Mutations at a nanobody interface with a Klosneuvirinae glucosamine-phosphate N-acetyltransferase

A helical tyrosine, met by three nanobody residues at once, marked the binding site on glucosamine-phosphate N-acetyltransferase from Klosneuvirinae. All structures and outcomes below came from a model's predictions, and none was measured in the laboratory.

Target: MSVYTVSELQKSDYYHGFLQLLEQLTTVCANEITYQAFSDQFDKFKSKVFVVKENGQVIGTAALLVEEKFIHKLASVGHIEDVVVSQEYRDKGIGKLLINHCVEYAKNNGCYKVILNCAEKNIEFYKKCGFTNKNVEMSIYLH

Starting nanobody: QVQLVESGGGLVQPGRSLRLSCAASGYDFSKYGTAWYRQAPGKQRELVASIFPFGGAAYADSVKGRFTISRDNGKNTVYLQMNSLKPEDTAVYYCNVFLPQYWGQGTQVTVSS

Predicted starting complex, target first:
């Protein structure tokens, strides 16, 4: 049985399929992103990006933003974003491993809750991870 | 045992092309990504290009648009097509299968007038 571990994204993961994995989630245009552009974005990133690797390549990822607030005695809220597991590796518990890691990180970093938004098809997955369906997402696209 | 054998290097004039090959054996080639690295005298080994089993490739900025990495699972071989070669591309080129302990002996590429 394979043992998967979670680590933090490194700049070298540009060469280990990270952007290509994200293309399984949404539009990225990885072939148009230079290493320098990736590196510059990495240096600006306020979120923690967690990855799972197999055979030297990134096969799963999730991002966590810790948002500082004044409410709840200056506590924080964790926001999970950009969750994807490679199609070849689905149904092996990697998604839950990434989510659990995000929740533990948030707990250890002053967060009183962790929230996310997901498509309806993913509600049951996140319920199995301990989430409760609470609100709906509202969005306006700015191009 | 894992073996990686690079070939296709040589001496060429600037602006010309070379195609490097990396023949792999001793493991399940189709399950691993492969990368080309290069090392010029007195410099650290640097990554040039990676190719992934699920599709796609990544390139160092200095070679993007000039080099193309590809793979042939039927021949267990990874290729590096190097176009518009410059003197700065002079180096020994190595392939690696994302297993840090397994490197080939390398193939020399020299670009000079």
């Amino acid at each position: 049985m394979s043992v998967y571990t979670v680590s933090e994204l490194q700049k070298s993961d540009y060469y280990h399929g990270f952007l290509q994995l994200l293309e399984q989630l949404t539009t990225v245009c990885a072939n148009e992103i230079t290493y320098q552009a990736f590196s510059d974005q990495f240096d600006k990133f306020k979120s923690k990006v967690f990855v799972v690797k197999e055979n030297g390549q990134v096969i799963g990822t999730a991002a966590l933003l810790v948002e500082e607030k004044f409410i709840h005695k200056l506590a924080s809220v964790g926001h999970i974003e950009d969750v994807v597991v490679s199609q070849e590796y689905r149904d092996k518990g990697i998604g839950k491993l990434l989510i659990n890691h995000c929740v533990e990180y948030a707990k250890n970093n002053g967060c009183y809750k962790v929230i996310l938004n997901c498509a309806e098809k993913n509600i049951e997955f996140y319920k199995k991870c301990g989430f409760t369906n609470k609100n709906v997402e509202m969005s306006i696209y700015l191009h | 045992q894992v073996q990686l054998v690079e070939s296709g290097g040589g001496l060429v004039q600037p602006g010309r092309s070379l195609r490097l090959s990396c023949a792999a054996s001793g493991y399940d080639f189709s399950k691993y990504g492969t990368a080309w690295y290069r090392q010029a005298p007195g410099k650290q080994r640097e990554l040039v290009a990676s190719i992934f089993p699920f599709g796609g490739a990544a390139y160092a900025d200095s070679v993007k648009g000039r080099f193309t990495i590809s793979r042939d699972n039927g021949k267990n071989t990874v290729y590096l097509q190097m176009n518009s070669l410059k003197p700065e591309d002079t180096a020994v080129y190595y392939c690696n299968v994302f297993l840090p302990q397994y490197w080939g002996q390398g193939t020399q590429v020299t670009v000079s007038s």

Residues were numbered sequentially along each chain, without an antibody scheme. That tyrosine, target Tyr15, contacted binder Leu47, Ser50 and Ala58. The binder's CDR2 also reached target Gln20 and Gln57, while CDR1 and CDR3 met the target's Asn55–Gly56 loop. Each candidate was made from, and compared with, the working design, meaning the best sequence so far.

(1) Gly33→Phe in CDR1 left predicted affinity essentially unchanged. Glycine had only grazed target Asn55 and Gln57, whereas phenylalanine packed against Gly56 and Gln57 and hydrogen-bonded to Gln57 through its backbone. Binder Lys31 lost its bond to target Asn55, however, and CDR3 contacts shifted, so gains and losses may have cancelled. The starting sequence remained the working design.

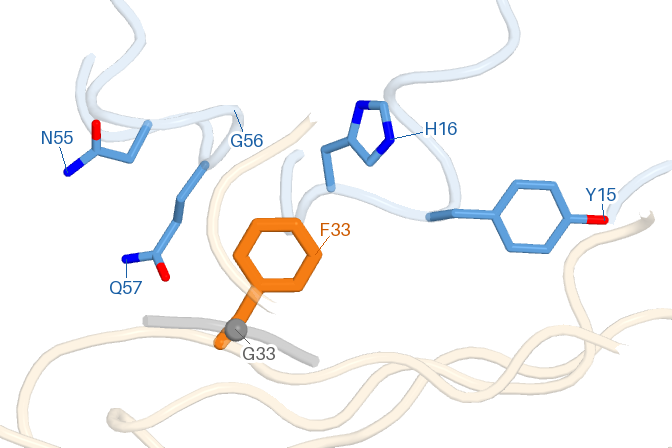
Gly33→Phe near target Tyr15, His16 and Asn55–Gln57, with the old side chain gray, the new one orange and target residues blue. In every panel, a dashed line is a polar contact in that particular model; the text counts only contacts that most of the models share.

(2) Tyr32→Ile in CDR1, with Gly55→Asp and Tyr59→Asp in CDR2, was expected to reduce affinity sharply. Binder Tyr32 had rested on target Asn55, while the other two positions lay at the fringe of the interface. No reliable complex emerged, and the effects of the lost rings and added charges could not be separated.

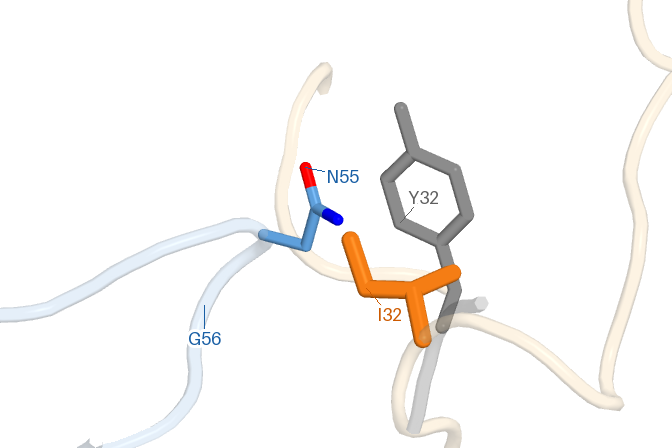
Tyr32→Ile laid onto the earlier pose, beside target Asn55 and Gly56.

(3) With Phe54→Arg in CDR2, the nanobody was much less likely to bind, by the model. The ring had packed against target Gln57 and Glu88. Although arginine might in principle pair with that glutamate, no dependable pose was found in this background.

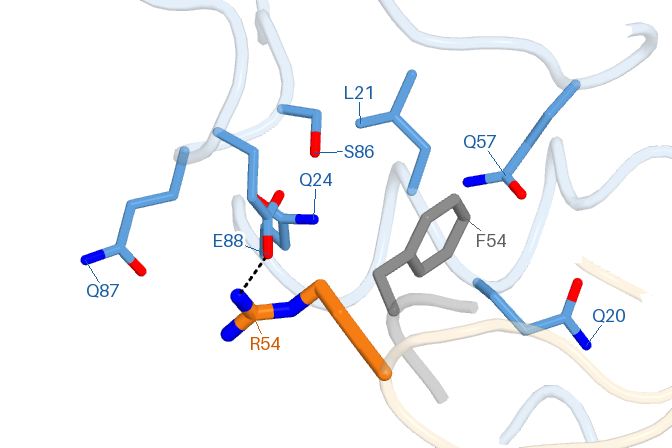
Phe54→Arg near target Gln20, Leu21, Gln24, Gln57 and Ser86–Glu88.

(4) Combining Gly33→Phe with the CDR2 mutations Phe52→Val and Ala57→Asp was predicted to make binding far weaker. Binder Phe52 had covered target Tyr15, His16, Gly17 and Gln20, and the Ala57 backbone had bonded to Gln20. The model could not place this candidate with confidence. Phe33 alone had been tolerated, which cast suspicion on the other mutations or the combination.

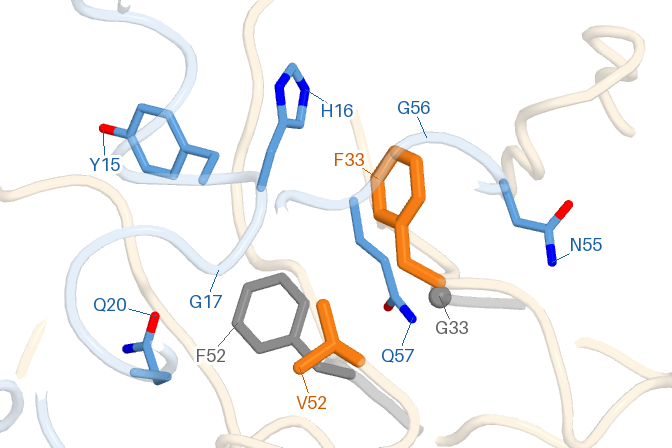
Phe52→Val and Gly33→Phe laid onto the earlier pose, with target Tyr15–Gly17, Gln20 and Asn55–Gln57.

(5) Phe52→Val alone was expected to enhance affinity. Valine gave up target Tyr15 and Gln20, kept His16 and Gly17, and reached Gln57. A compact hydrophobic side chain may have let CDR2 settle better between the target's helix and strand. This candidate became the working design.

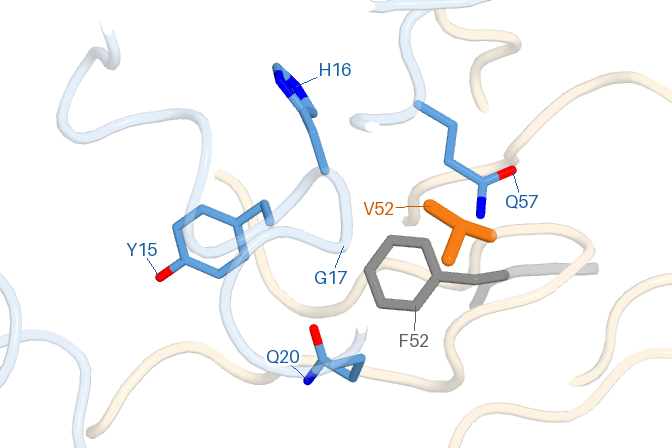
Phe52→Val among target Tyr15, His16, Gly17, Gln20 and Gln57.

(6) A candidate carrying Tyr32→Asn and Gly33→Asn in CDR1 and Phe98→Ile in CDR3 was predicted to bind far more weakly. Binder Tyr32 had packed on target Asn55, and Phe98 on His16 and Gly56. Both rings flanking that target loop were removed together, and no credible pose remained to show which change mattered.

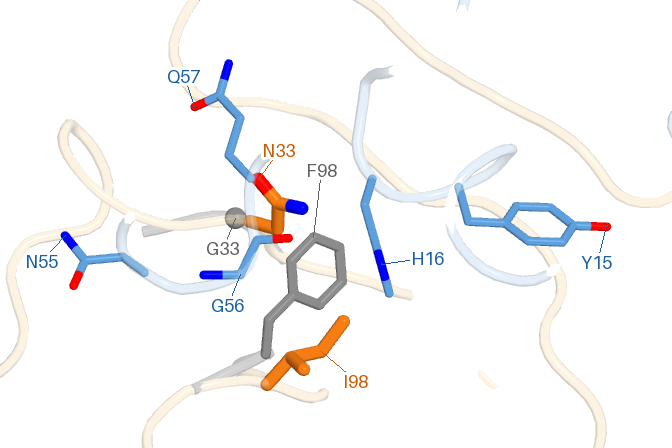
Phe98→Ile and Gly33→Asn laid onto the earlier pose, near target Tyr15, His16 and Asn55–Gln57.

(7) Ala58→Phe in CDR2 made binding much less likely, by the model. The alanine methyl had nestled against target Tyr14 and Tyr15. The candidate lacked a trustworthy pose, plausibly because there was no room for another ring beside those tyrosines.

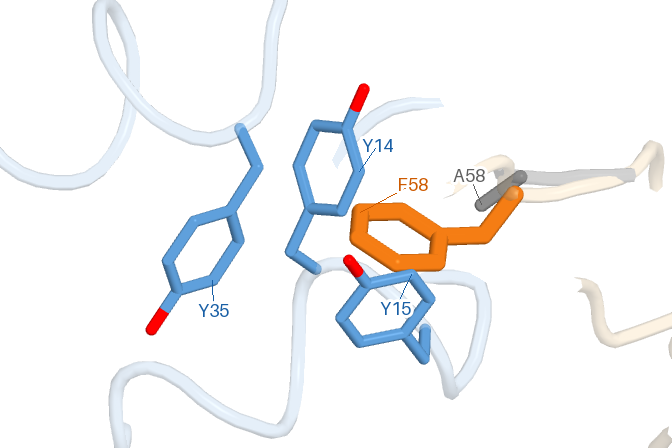
Ala58→Phe laid onto the earlier pose, beside target Tyr14, Tyr15 and Tyr35.

(8) Tyr32→Phe, Tyr59→His and Phe98→His, one in each CDR, were together expected to reduce affinity greatly. The original rings had contacted target Asn55, the edge of Tyr14 and Tyr15, and His16 and Gly56, respectively. All three positions stayed aromatic, yet the binding mode became uncertain, so rings alone were evidently not enough.

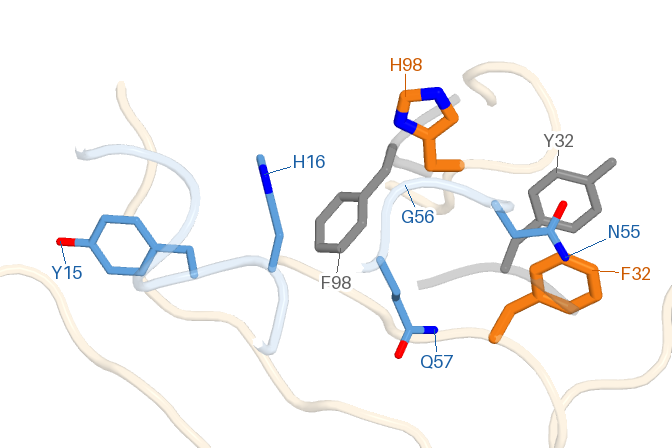
Phe98→His and Tyr32→Phe near target Tyr15, His16 and Asn55–Gln57.

(9) The single mutation Ala57→Asp was predicted to weaken binding severely. Alanine had bonded to target Gln20 through its backbone, which aspartate could in principle also do, so the contacts did not explain the loss of a reliable pose. This mutation could have accounted for much of the result for candidate 4.

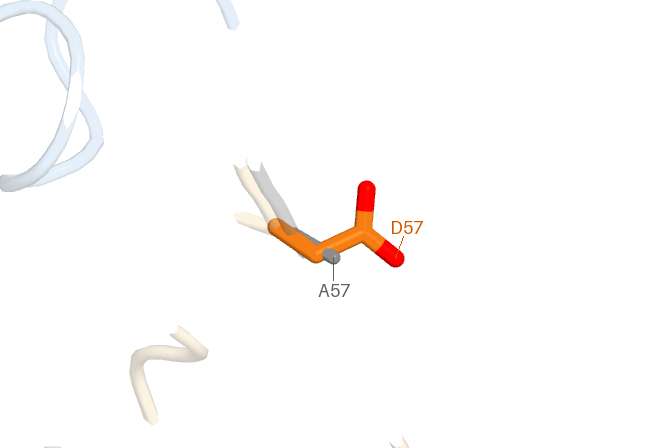
Ala57→Asp laid onto the earlier pose, with no target residue close enough to be drawn.

(10) With only Phe98→Ile, the nanobody was predicted to bind more weakly. Isoleucine still met target His16 and Gly56, though its branched shape perhaps fitted them less well than a flat ring. The decline was milder than in candidate 6, suggesting that the CDR1 mutations had contributed there.

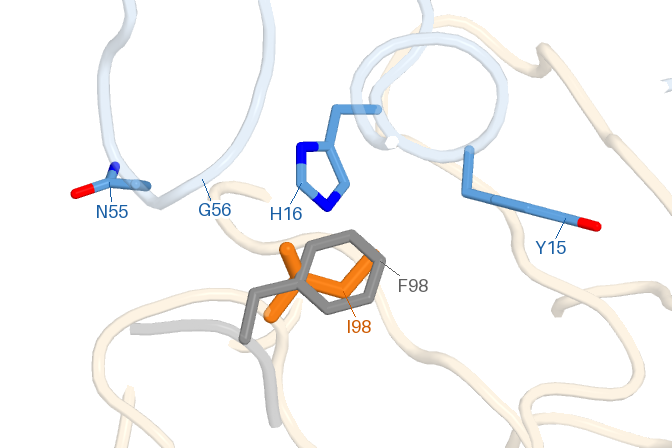
Phe98→Ile beside target Tyr15, His16, Asn55 and Gly56.

(11) Gly33→Phe, Phe54→Arg and Phe98→Asp together were expected to enhance affinity. Binder Phe33 packed on target His16 and Gly56, as Phe98 had done, and formed a backbone-to-backbone hydrogen bond with Asn55. Binder Asp98 kept only the Gly56 contact. Where Phe54 had lain against target Gln57, Glu88 and Tyr89, arginine packed on Leu21 and Gln57 and hydrogen-bonded to Gln57 and the backbones of Gly17 and Val58. Its long chain and multiple donors appeared to suit these exposed carbonyls. No single mutation could be credited, and the contrast with candidate 3 implied that Arg54 depended on changes at other positions. All three were carried into the working design.

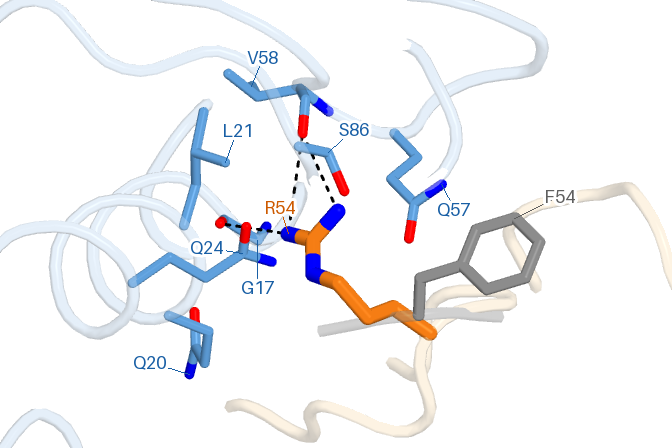
Phe54→Arg among target Gly17, Gln20, Leu21, Gln24, Gln57, Val58 and Ser86.

(12) After Tyr59→Glu in CDR2, the nanobody was far less likely to bind, by the model. Both side chains merely skimmed target Tyr14 and Tyr15, but binder Arg54 lost its hydrogen bonds to target Gly17 and Gln57. The tyrosine may therefore have helped hold CDR2 in position.

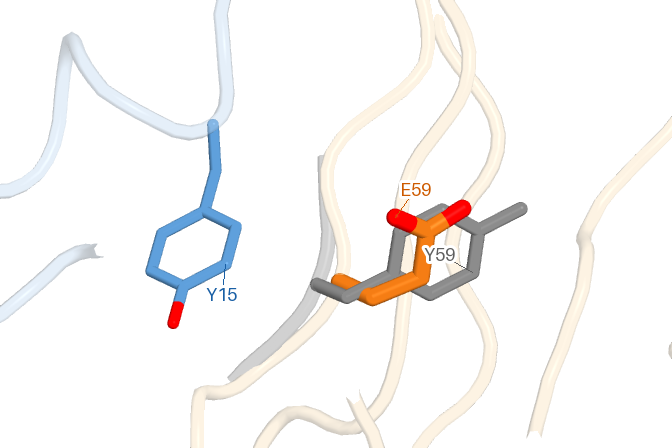
Tyr59→Glu beside target Tyr15.

(13) Tyr32→His in CDR1, with Ser50→Met and Ala58→Met in CDR2, was predicted to weaken binding drastically. Binder Tyr32 had lain on target Asn55, Ser50 had bonded to the Tyr15 backbone, and Ala58 had fitted against Tyr14 and Tyr15. No convincing complex was obtained. Methionine lacks serine's hydroxyl and may have crowded both small positions, although none of these mutations was tested alone.

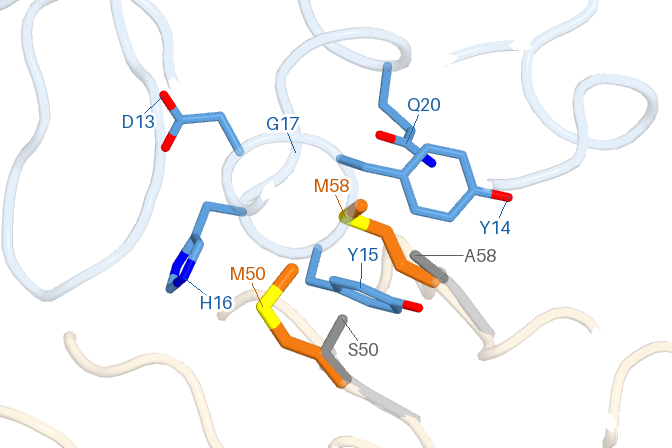
Ala58→Met and Ser50→Met laid onto the earlier pose, near target Asp13–Gly17 and Gln20.

(14) A large reduction in affinity was expected from Asp98→Val in CDR3. Aspartate had touched only target Gly56, too little to explain why the pose became unreliable. Together with the isoleucine result, this suggested that β-branched side chains suited the position poorly.

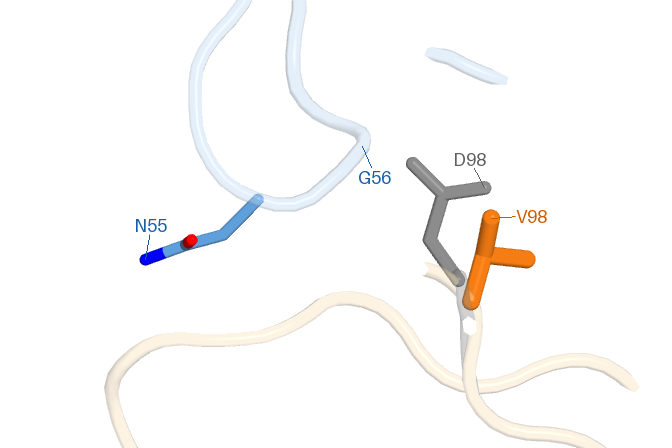
Asp98→Val laid onto the earlier pose, beside target Asn55 and Gly56.

(15) The candidate with Val52→Phe, Arg54→Gly and Asp98→Phe was predicted to bind much more weakly. Glycine could not supply arginine's side-chain bonds to target Gly17, Gln57 and Val58, and the restored rings may have competed with binder Phe33 around target His16. Without a secure pose, these explanations could not be distinguished.

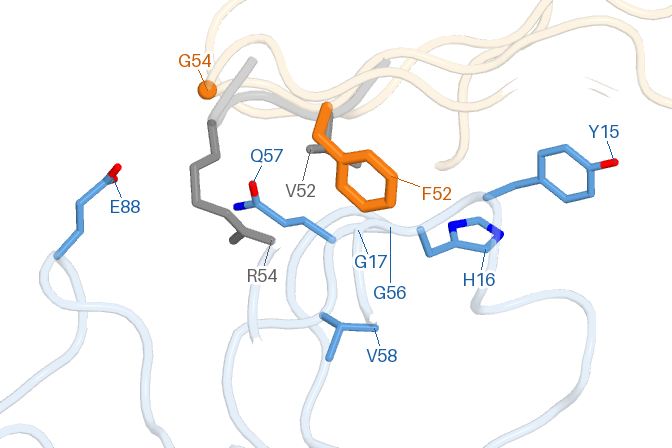
Arg54→Gly and Val52→Phe laid onto the earlier pose, with target Tyr15–Gly17, Gly56–Val58 and Glu88.

(16) Phe33→Tyr, Val52→Phe and Ala57→Thr jointly made binding far less likely, by the model. Binder Phe33 and Val52 had both packed on target His16, and Ala57 had bonded to Gln20. Enlarging all three might have crowded this stretch, but the model offered no firm placement to confirm it.

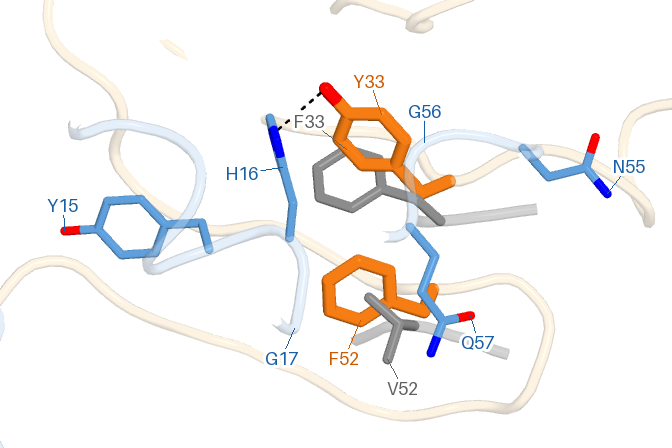
Val52→Phe and Phe33→Tyr near target Tyr15–Gly17 and Asn55–Gln57.

(17) Phe33→Tyr alone was expected to reduce affinity, though less severely than the preceding combination. Tyrosine kept the packing on target His16 and Gly56 and the backbone bond to Asn55, and binder Asp98 gained contact with Asn55. The contacts thus gave no clear cause, although the added hydroxyl may have been costly to bury.

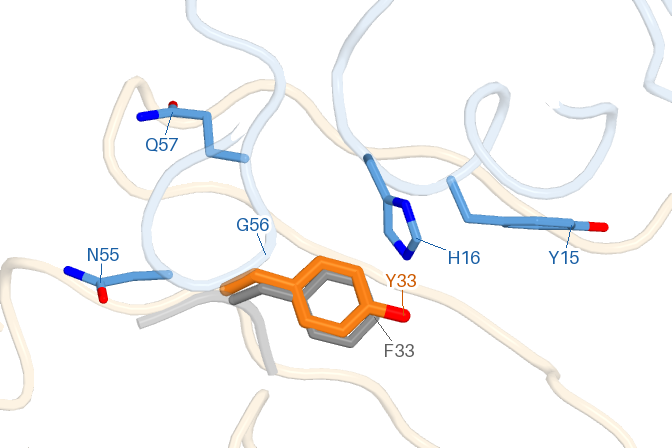
Phe33→Tyr beside target Tyr15, His16 and Asn55–Gln57.

Candidate 11 was the best design overall, carrying Gly33→Phe, Phe52→Val, Phe54→Arg and Phe98→Asp. It had a confidently modelled interface and was predicted to bind far more tightly than the starting nanobody.

Final nanobody: QVQLVESGGGLVQPGRSLRLSCAASGYDFSKYFTAWYRQAPGKQRELVASIVPRGGAAYADSVKGRFTISRDNGKNTVYLQMNSLKPEDTAVYYCNVDLPQYWGQGTQVTVSS

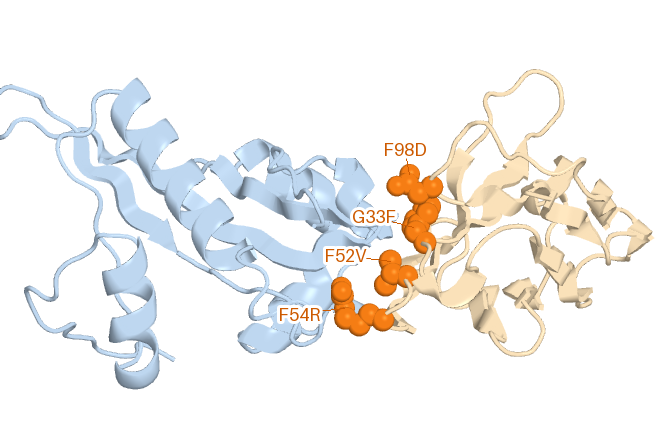
The final complex, with the target pale blue, the binder pale orange and side chains that differ from the start shown as orange spheres.

Against this target, the predictions favored a compact hydrophobic residue at binder position 52, between target His16 and Gln57. With that valine in place, they favored a set of three: phenylalanine at 33 over target His16 and Gly56, arginine at 54 bonding to Gly17, Gln57 and Val58, and aspartate at 98 beside Gly56. Small Ser50 and Ala58 carried the contact with target Tyr15, the Ala57 backbone held target Gln20, and binder Tyr32 rested on target Asn55. Framework Asp61 and Lys64, never varied, supplied further hydrogen bonds around target Tyr14 and Asn31–Gln36.

The predictions disfavored bulk at binder position 58, acidic residues at 57 and 59, β-branched residues at 98 and a hydroxyl on the ring at 33. They also favored keeping Tyr32 and Tyr59, although Tyr32 was only ever replaced alongside other residues and Tyr59 made little direct contact.